# Editing a minibinder against a Micromonospora WD40 repeat protein

A tryptophan on a β-strand, with leucines and a proline nearby, was the most distinctive residue of this site on a WD40 repeat domain-containing protein from Micromonospora. The starting design was a 63-residue minibinder built from strands and a helix. All structures were computed, and every verdict on binding was a prediction from a modeled interface rather than a measurement.

Target sequence: DGTTLLVTAGGDRVVRLWDPDSLQPAGELHGHTSRIYAVGTWSRPGGTTMLVSAGYDRIVRLWDPDSLQPAGELHGHTSAINAVGTWSRPDGTTLLVTAGDDRVVRLWDPDSLQPAGELHGHTSRINAVGTWSRPDGTTLLVTAGDDACVLTWKTTCNER

Starting binder: QYEERRILLWTRDGKQYNIKLFLEGEVWDVFIKREDGSLFKAMRLSKDFSMQEKIAEVKKAIQ

Computed backbone of the complex, before any changes:
Amino acid sequence: DGTTLLVTAGGDRVVRLWDPDSLQPAGELHGHTSRIYAVGTWSRPGGTTMLVSAGYDRIVRLWDPDSLQPAGELHGHTSAINAVGTWSRPDGTTLLVTAGDDRVVRLWDPDSLQPAGELHGHTSRINAVGTWSRPDGTTLLVTAGDDACVLTWKTTCNER
Amino acid sequence: QYEERRILLWTRDGKQYNIKLFLEGEVWDVFIKREDGSLFKAMRLSKDFSMQEKIAEVKKAIQ
Repeated sequence: DGTTLLVTAGGDRVVRLWDPDSLQPAGELHGHTSRIYAVGTWSRPGGTTMLVSAGYDRIVRLWDPDSLQPAGELHGHTSAINAVGTWSRPDGTTLLVTAGDDRVVRLWDPDSLQPAGELHGHTSRINAVGTWSRPDGTTLLVTAGDDACVLTWKTTCNER
Repeated sequence: QYEERRILLWTRDGKQYNIKLFLEGEVWDVFIKREDGSLFKAMRLSKDFSMQEKIAEVKKAIQ
């Protein structure tokens, strides 16, 4: 009803778009060479939003949702990428967050598309990324994996 | 057989839902998550549901 973007992904290595009203295929985004484990969106300065996909081929792929064209690749992960998310800072910057089998949480800058940081502490694959907005106005990044550790912006695994 | 699927829904009012689907045995376990990663709803669907049917049930659950 109110859906403007409908995207699926999985083992066929293709990000698929669907007409949100008819549910008919509306496009395919090709480039991944193996299974896709994560999809999301990433808002950039100036109000544009990119589609994000990642998976077994270790590459974060960015796509323009209006033109359906490739918009970039983010390299650095050394194994499968299982989760993508975003983390908004008080200055209005929204970092892309990626995590997976290499046990490293990677942060990416929305302006430069360059690495903005790495969070270490997980001893096993990372499966999920999210955020927690605390009553004091801070927003913590939350990551979880097979080691059951939770990482926060300011601390290592031993505090969560 | 084991399979995984992902669905991304971006509504007109700007809300995003990220859905993870896992097939083990006879059912898809479906987890509908809000943009912040929090769980909105979980449900099960028959292994025989098409992608269009999975999408329709997810849209219904979000409404």

## 1. Asn18→Ala

Asn18→Ala lowered predicted affinity, so the starting design remained the running best. On the binder's second strand, Asn18 had hydrogen-bonded to the backbone of target Val39. Alanine's methyl could not do that, which may explain why the variant could not be docked with confidence.

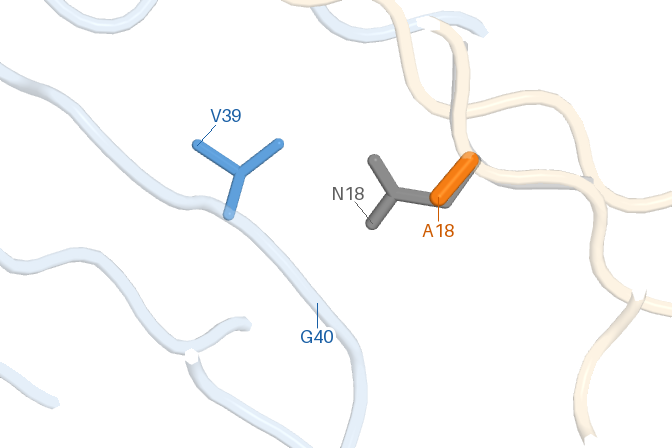
Asn18→Ala near target Val39 and Gly40, with the old side chain gray, the new one orange and target residues blue. Each close-up shows one of several predicted models, with close polar atoms joined by dashes; a bond that most other predictions lack is treated as absent in the text.

## 2. Arg5→Tyr

Predicted affinity rose with Arg5→Tyr, which became the running best. Arginine, on the binder's first strand, had only grazed target Ala9 and Gly11, whereas tyrosine packed against Ala9 and Gly10. A flat ring can lie close to such small residues, and that may have helped in this pose.

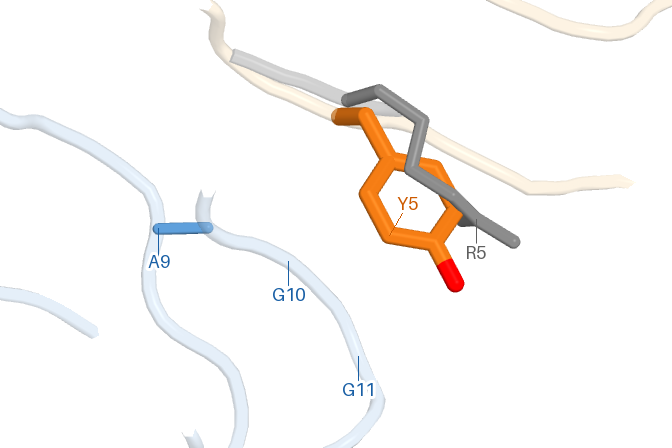
Arg5→Tyr beside target Ala9, Gly10 and Gly11.

## 3. Ile7→Tyr

Ile7→Tyr was computed to be strongly unfavorable and was dropped. The first-strand isoleucine had rested against target Thr8, and with tyrosine no reliable pose emerged. The long ring probably did not fit where a compact, branched side chain had.

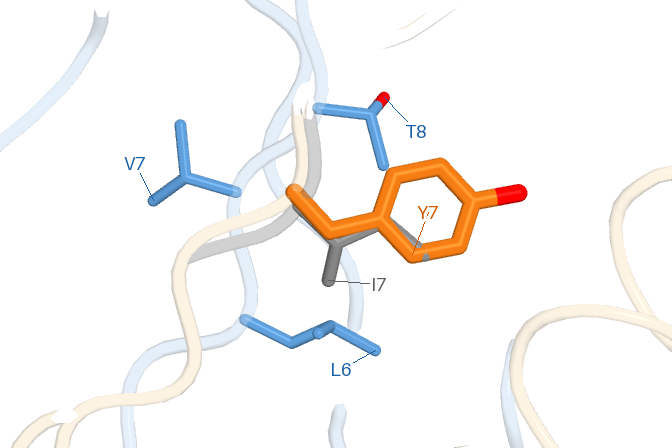
Ile7→Tyr beside target Leu6, Val7 and Thr8.

## 4. Arg44→Glu

With Arg44→Glu, predicted affinity was higher, and the edit was kept. Neither residue, on the binder's fourth strand, touched the target consistently. Elsewhere, binder Gln16 and Lys33 gained hydrogen bonds to the backbone of target Thr41 and Val129, while binder Lys20 and Asp36 lost theirs to target Asn127 and Thr131. These exchanges did not clearly explain the gain.

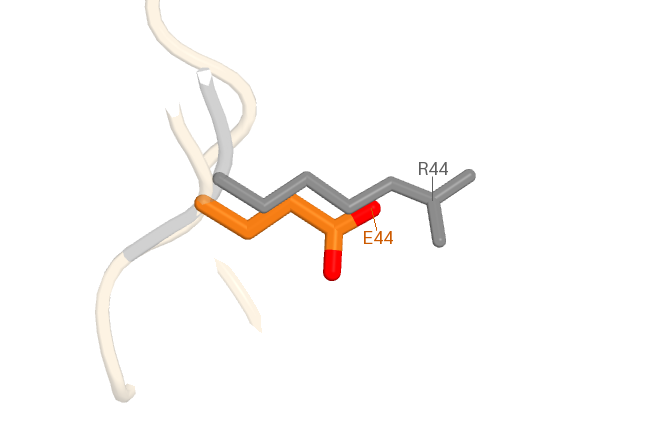
Arg44→Glu, with no target residue near enough to draw.

## 5. Thr11→Ile

Predicted affinity fell with Thr11→Ile, leaving the running best unchanged. The first-strand threonine had packed against target Gly2 and Thr3. In a shifted pose, isoleucine paired its backbone with target Thr4 and Leu5 and packed against Leu5 and Thr41. Binder Arg6, however, lost its hydrogen bonds to target Ala9 and Tyr37, so better anchoring at one end of the strand may have cost more at the other.

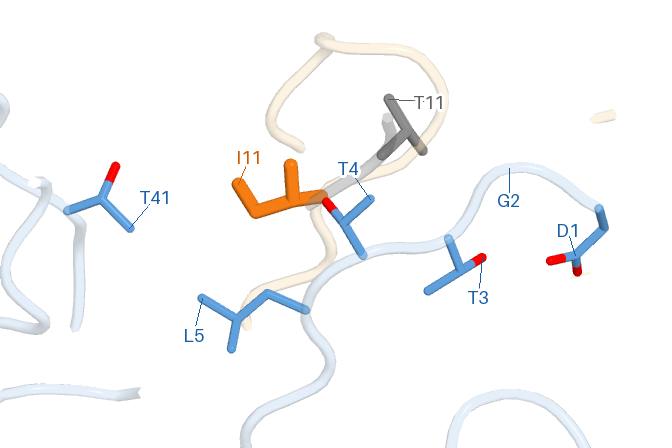
Thr11→Ile among target Gly2, Thr3, Thr4, Leu5 and Thr41.

## 6. Leu8→Ile, Thr11→Ile and Arg12→Gln

Together, Leu8→Ile, Thr11→Ile and Arg12→Gln were computed to be favorable, and all three joined the running best. The pose shifted along the binder's first strand. Leu8 had paired with target Val7, whereas Ile8 packed against target Thr8. Ile11 kept threonine's contact with target Thr3 and added backbone pairing with Leu5. Gln12 gave up arginine's pairing with target Gly2 and only brushed the nearby loops.

Binder Ile7 also replaced Arg6 as the backbone partner of target Ala9, suggesting that the strand had slipped by one residue. No single edit could take the credit, and Thr11→Ile alone had been unfavorable.

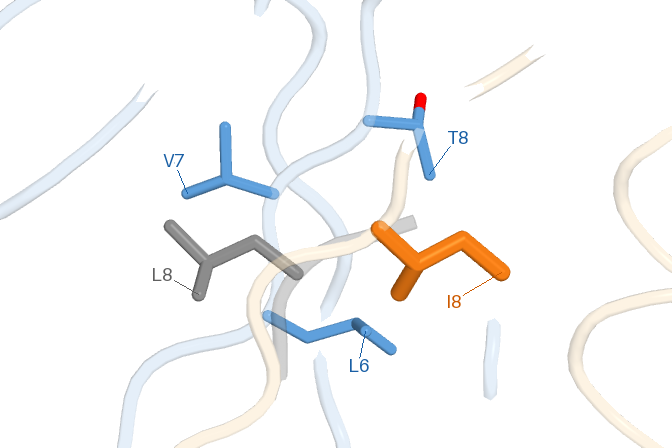
Leu8→Ile near target Leu6, Val7 and Thr8, with the old binder laid onto the new pose.

## 7. Glu3→Ser, Ile55→Val and Lys59→Asn

Predicted affinity fell sharply with Glu3→Ser, Ile55→Val and Lys59→Asn, and none was kept. Binder loop position 3 had no lasting contact before or after. On the helix, Val55 still met target Leu6 and Leu23 but lost isoleucine's contacts with Thr8 and Trp18. Asn59 lost lysine's hydrogen bonds to the backbone of target Pro20 and Asp21. Shortening the helix side chains was the likely cause, though their shares could not be separated.

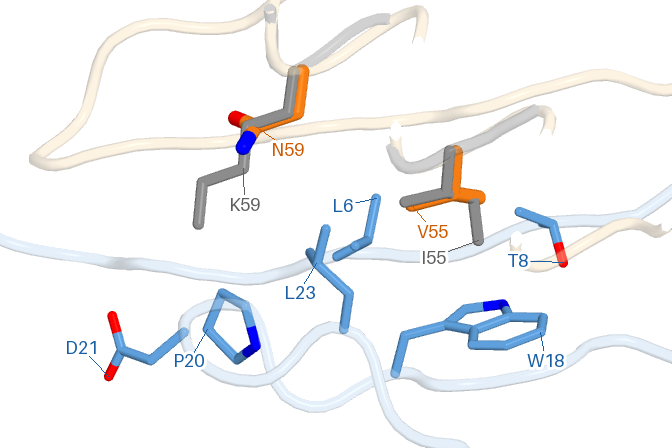
Ile55→Val and Lys59→Asn facing target Leu6, Thr8, Trp18, Pro20, Asp21 and Leu23.

## 8. Arg6→Val

Arg6→Val raised predicted affinity and gave a new running best. Arginine had only skimmed target Ala9 through Asp12, and valine touched Thr8 and Ala9 just as lightly, so contacts explained little. Valine's preference for β-structure may have steadied the binder's first strand.

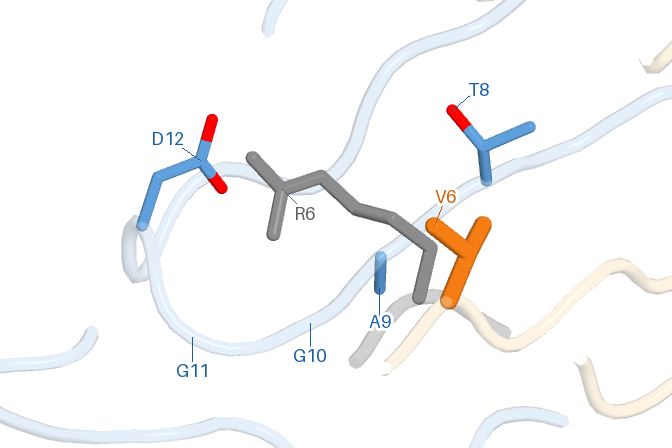
Arg6→Val near target Thr8 through Asp12.

## 9. Ile55→Leu

Ile55→Leu left predicted affinity about level and was not adopted. Both isomers packed from the binder's helix against target Leu6, Trp18 and Leu23, suggesting that this hydrophobic patch tolerated either branching pattern.

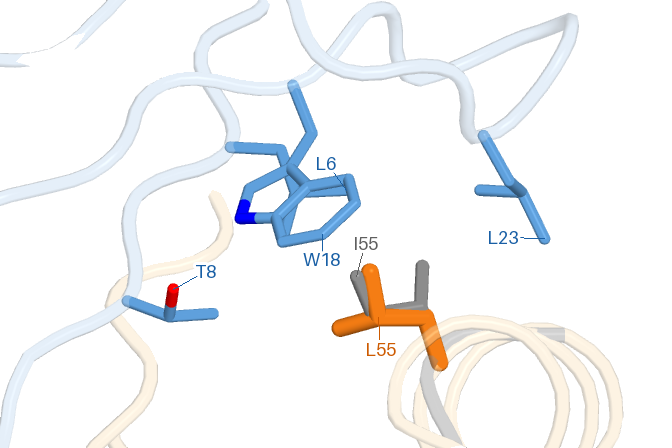
Ile55→Leu against target Leu6, Thr8, Trp18 and Leu23.

## 10. Leu9→Ala

Predicted affinity was lower with Leu9→Ala, so leucine stayed. Alanine preserved the first strand's backbone pairing with target Val7 but lost the packing against Val39 and Gly40. Binder Ile7 also lost its packing against target Ala9, Ala38 and Val39. Despite new contacts from binder Tyr5 and Gln16, the strand apparently needed hydrophobic bulk here.

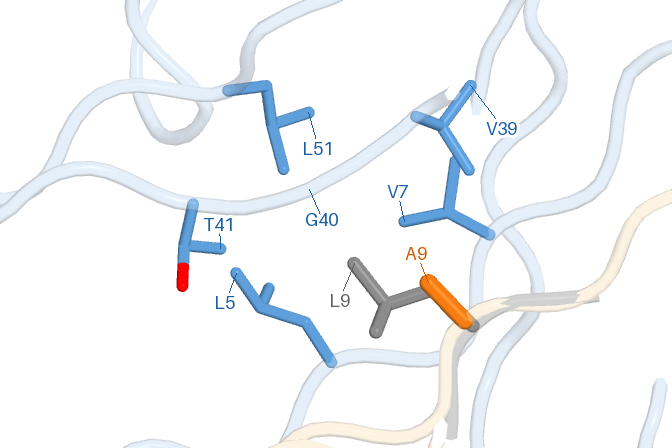
Leu9→Ala near target Val7, Val39 and Gly40.

## 11. Asp48→Glu

Asp48→Glu was computed to be roughly neutral, and the running best stood. This binder loop position had no persistent target contact with either acid, so an extra methylene had little to affect.

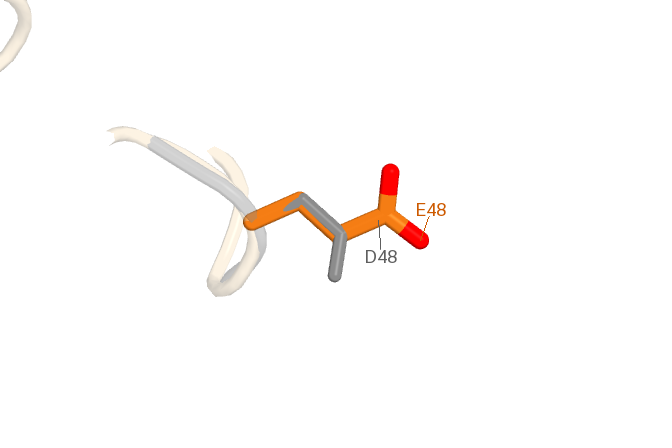
Asp48→Glu, with no target residue within drawing range.

## 12. Glu3→Arg

Predicted affinity hardly moved with Glu3→Arg, which was set aside. In the running best, this binder loop residue had hydrogen-bonded through its backbone to target Arg35, while arginine made no stable contact. Neither that bond nor the charge seemed to matter much.

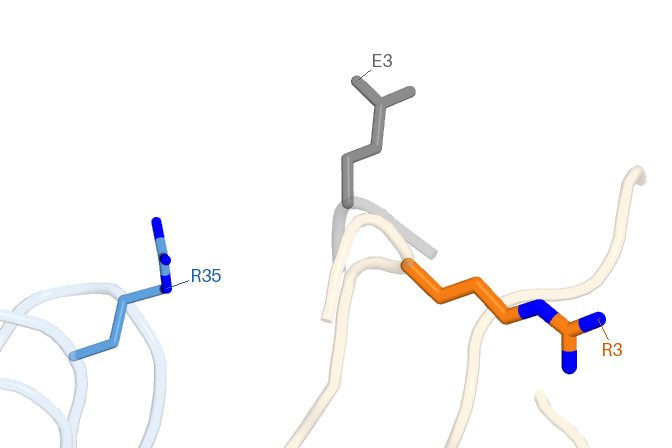
Glu3→Arg near target Arg35.

## 13. Ile55→Tyr

Ile55→Tyr was computed to be unfavorable and was discarded. Tyrosine still met target Trp18 and Leu23 but traded Leu6 for Thr8. Nearby on the helix, binder Gln52 lost its packing against target Trp18 and its hydrogen bond to Leu23. The ring may have been too bulky for a space that suited isoleucine and leucine.

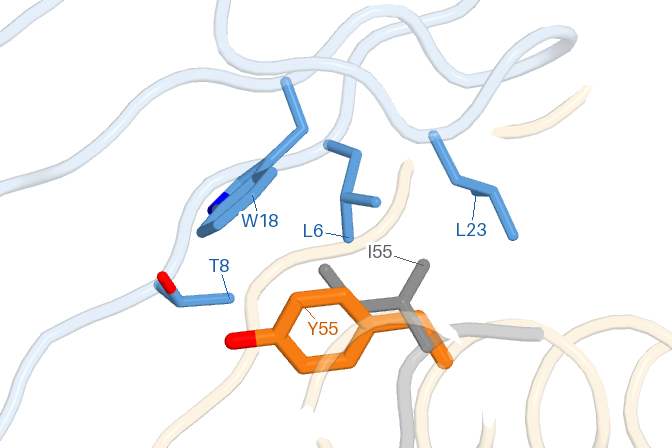
Ile55→Tyr against target Leu6, Thr8, Trp18 and Leu23.

## 14. Val6→Ser

Val6→Ser brought predicted affinity down, so valine remained. Serine, like valine, made only glancing contact with target Ala9. Some hydrogen bonds appeared elsewhere, but binder Ile7 and Ile11 lost packing against target Ala9 and Thr3. Since valine had outranked both arginine and serine, its likely role was to hold the strand in shape.

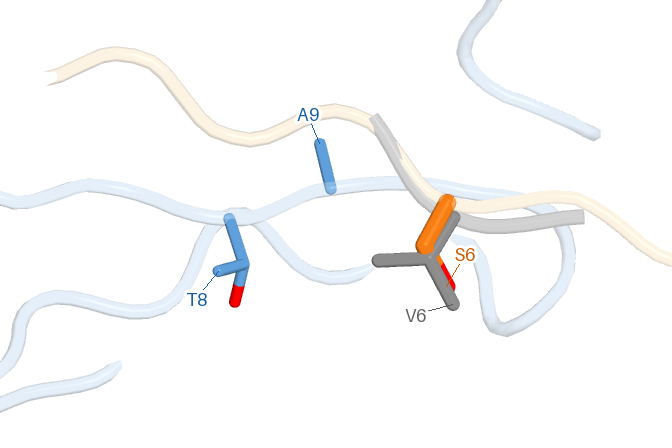
Val6→Ser near target Thr8 and Ala9.

## 15. Gln12→His

Predicted affinity was lower after Gln12→His, and the edit was not carried forward. In the running best, this first-strand glutamine had packed against target Pro20 and hydrogen-bonded to Asp21. Histidine lay against target Gly2 instead, and binder Lys59 also lost its bond to Asp21. The flexible amide probably reached that loop more easily than the ring did.

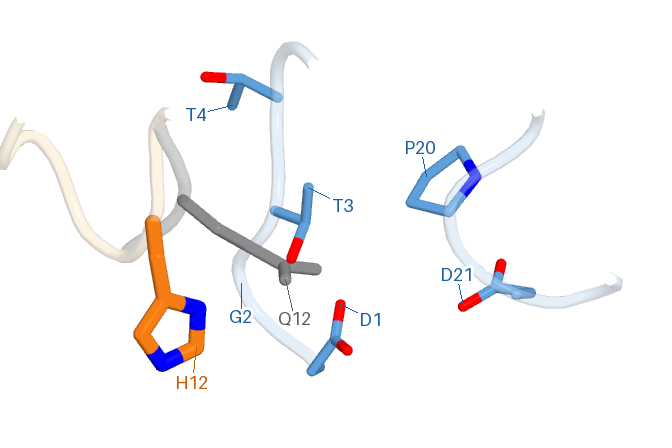
Gln12→His among target Gly2, Thr3, Thr4, Pro20 and Asp21.

## 16. Tyr5→Arg

Tyr5→Arg made little difference to predicted affinity, and tyrosine was retained. It had packed against target Gly10, Gly11, Arg35 and Tyr37 and hydrogen-bonded to the backbone of Ile36. Arginine kept only Tyr37 and sat near the like charge of target Arg125. The contacts did not explain the tie, but tyrosine's advantage in round 2 seemed to depend on the earlier pose or sequence.

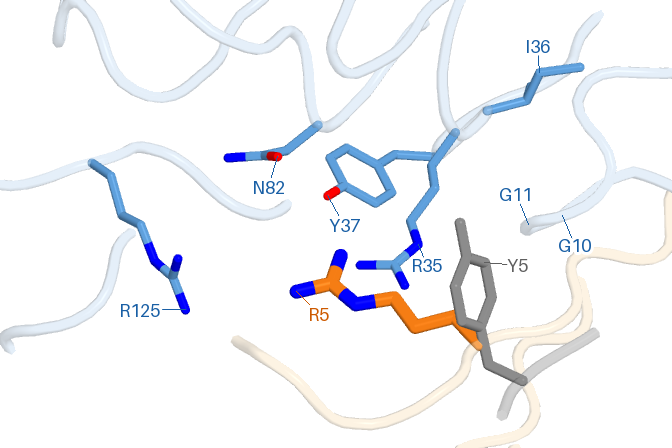
Tyr5→Arg near target Gly10, Gly11, Arg35, Ile36, Tyr37 and Arg125.

## What this target wants from a binder

The best design came from round 8 and carried Arg5→Tyr, Arg6→Val, Leu8→Ile, Thr11→Ile, Arg12→Gln and Arg44→Glu. Its predicted affinity was far higher than the starting design's, and its interface was modeled with confidence.

Final binder: QYEEYVIILWIQDGKQYNIKLFLEGEVWDVFIKREDGSLFKAMELSKDFSMQEKIAEVKKAIQ

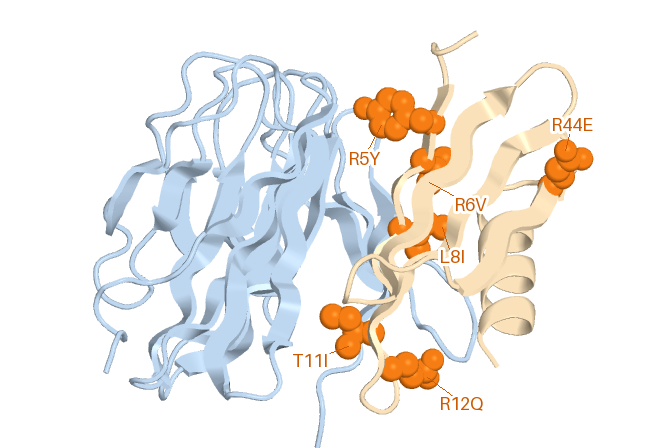
The final complex, with the target pale blue, the binder pale orange and side chains that differ from the start as orange spheres.

The predictions favored a binder strand paired along the target's own, with binder Ile7, Leu9 and Ile11 bonded to the backbone of target Ala9, Val7 and Leu5. Branched hydrophobic side chains suited this stretch, including a strand-forming valine at binder position 6, although Ile11 came in only alongside Ile8 and Gln12. On the helix, they favored isoleucine or leucine at position 55 against target Leu6, Trp18 and Leu23, with binder Met51 and Gln52 also covering Trp18. Long polar side chains, binder Gln12 and Lys59, reached the target's Pro20–Asp21 loop.

Binder positions 3 and 48, and eventually 5, tolerated the swaps tried alone, while Glu44 was favored for unclear reasons. The predictions argued against tyrosine at binder positions 7 and 55, histidine at 12, serine at 6, alanine at 9 or 18, and probably shortening 55 and 59 together.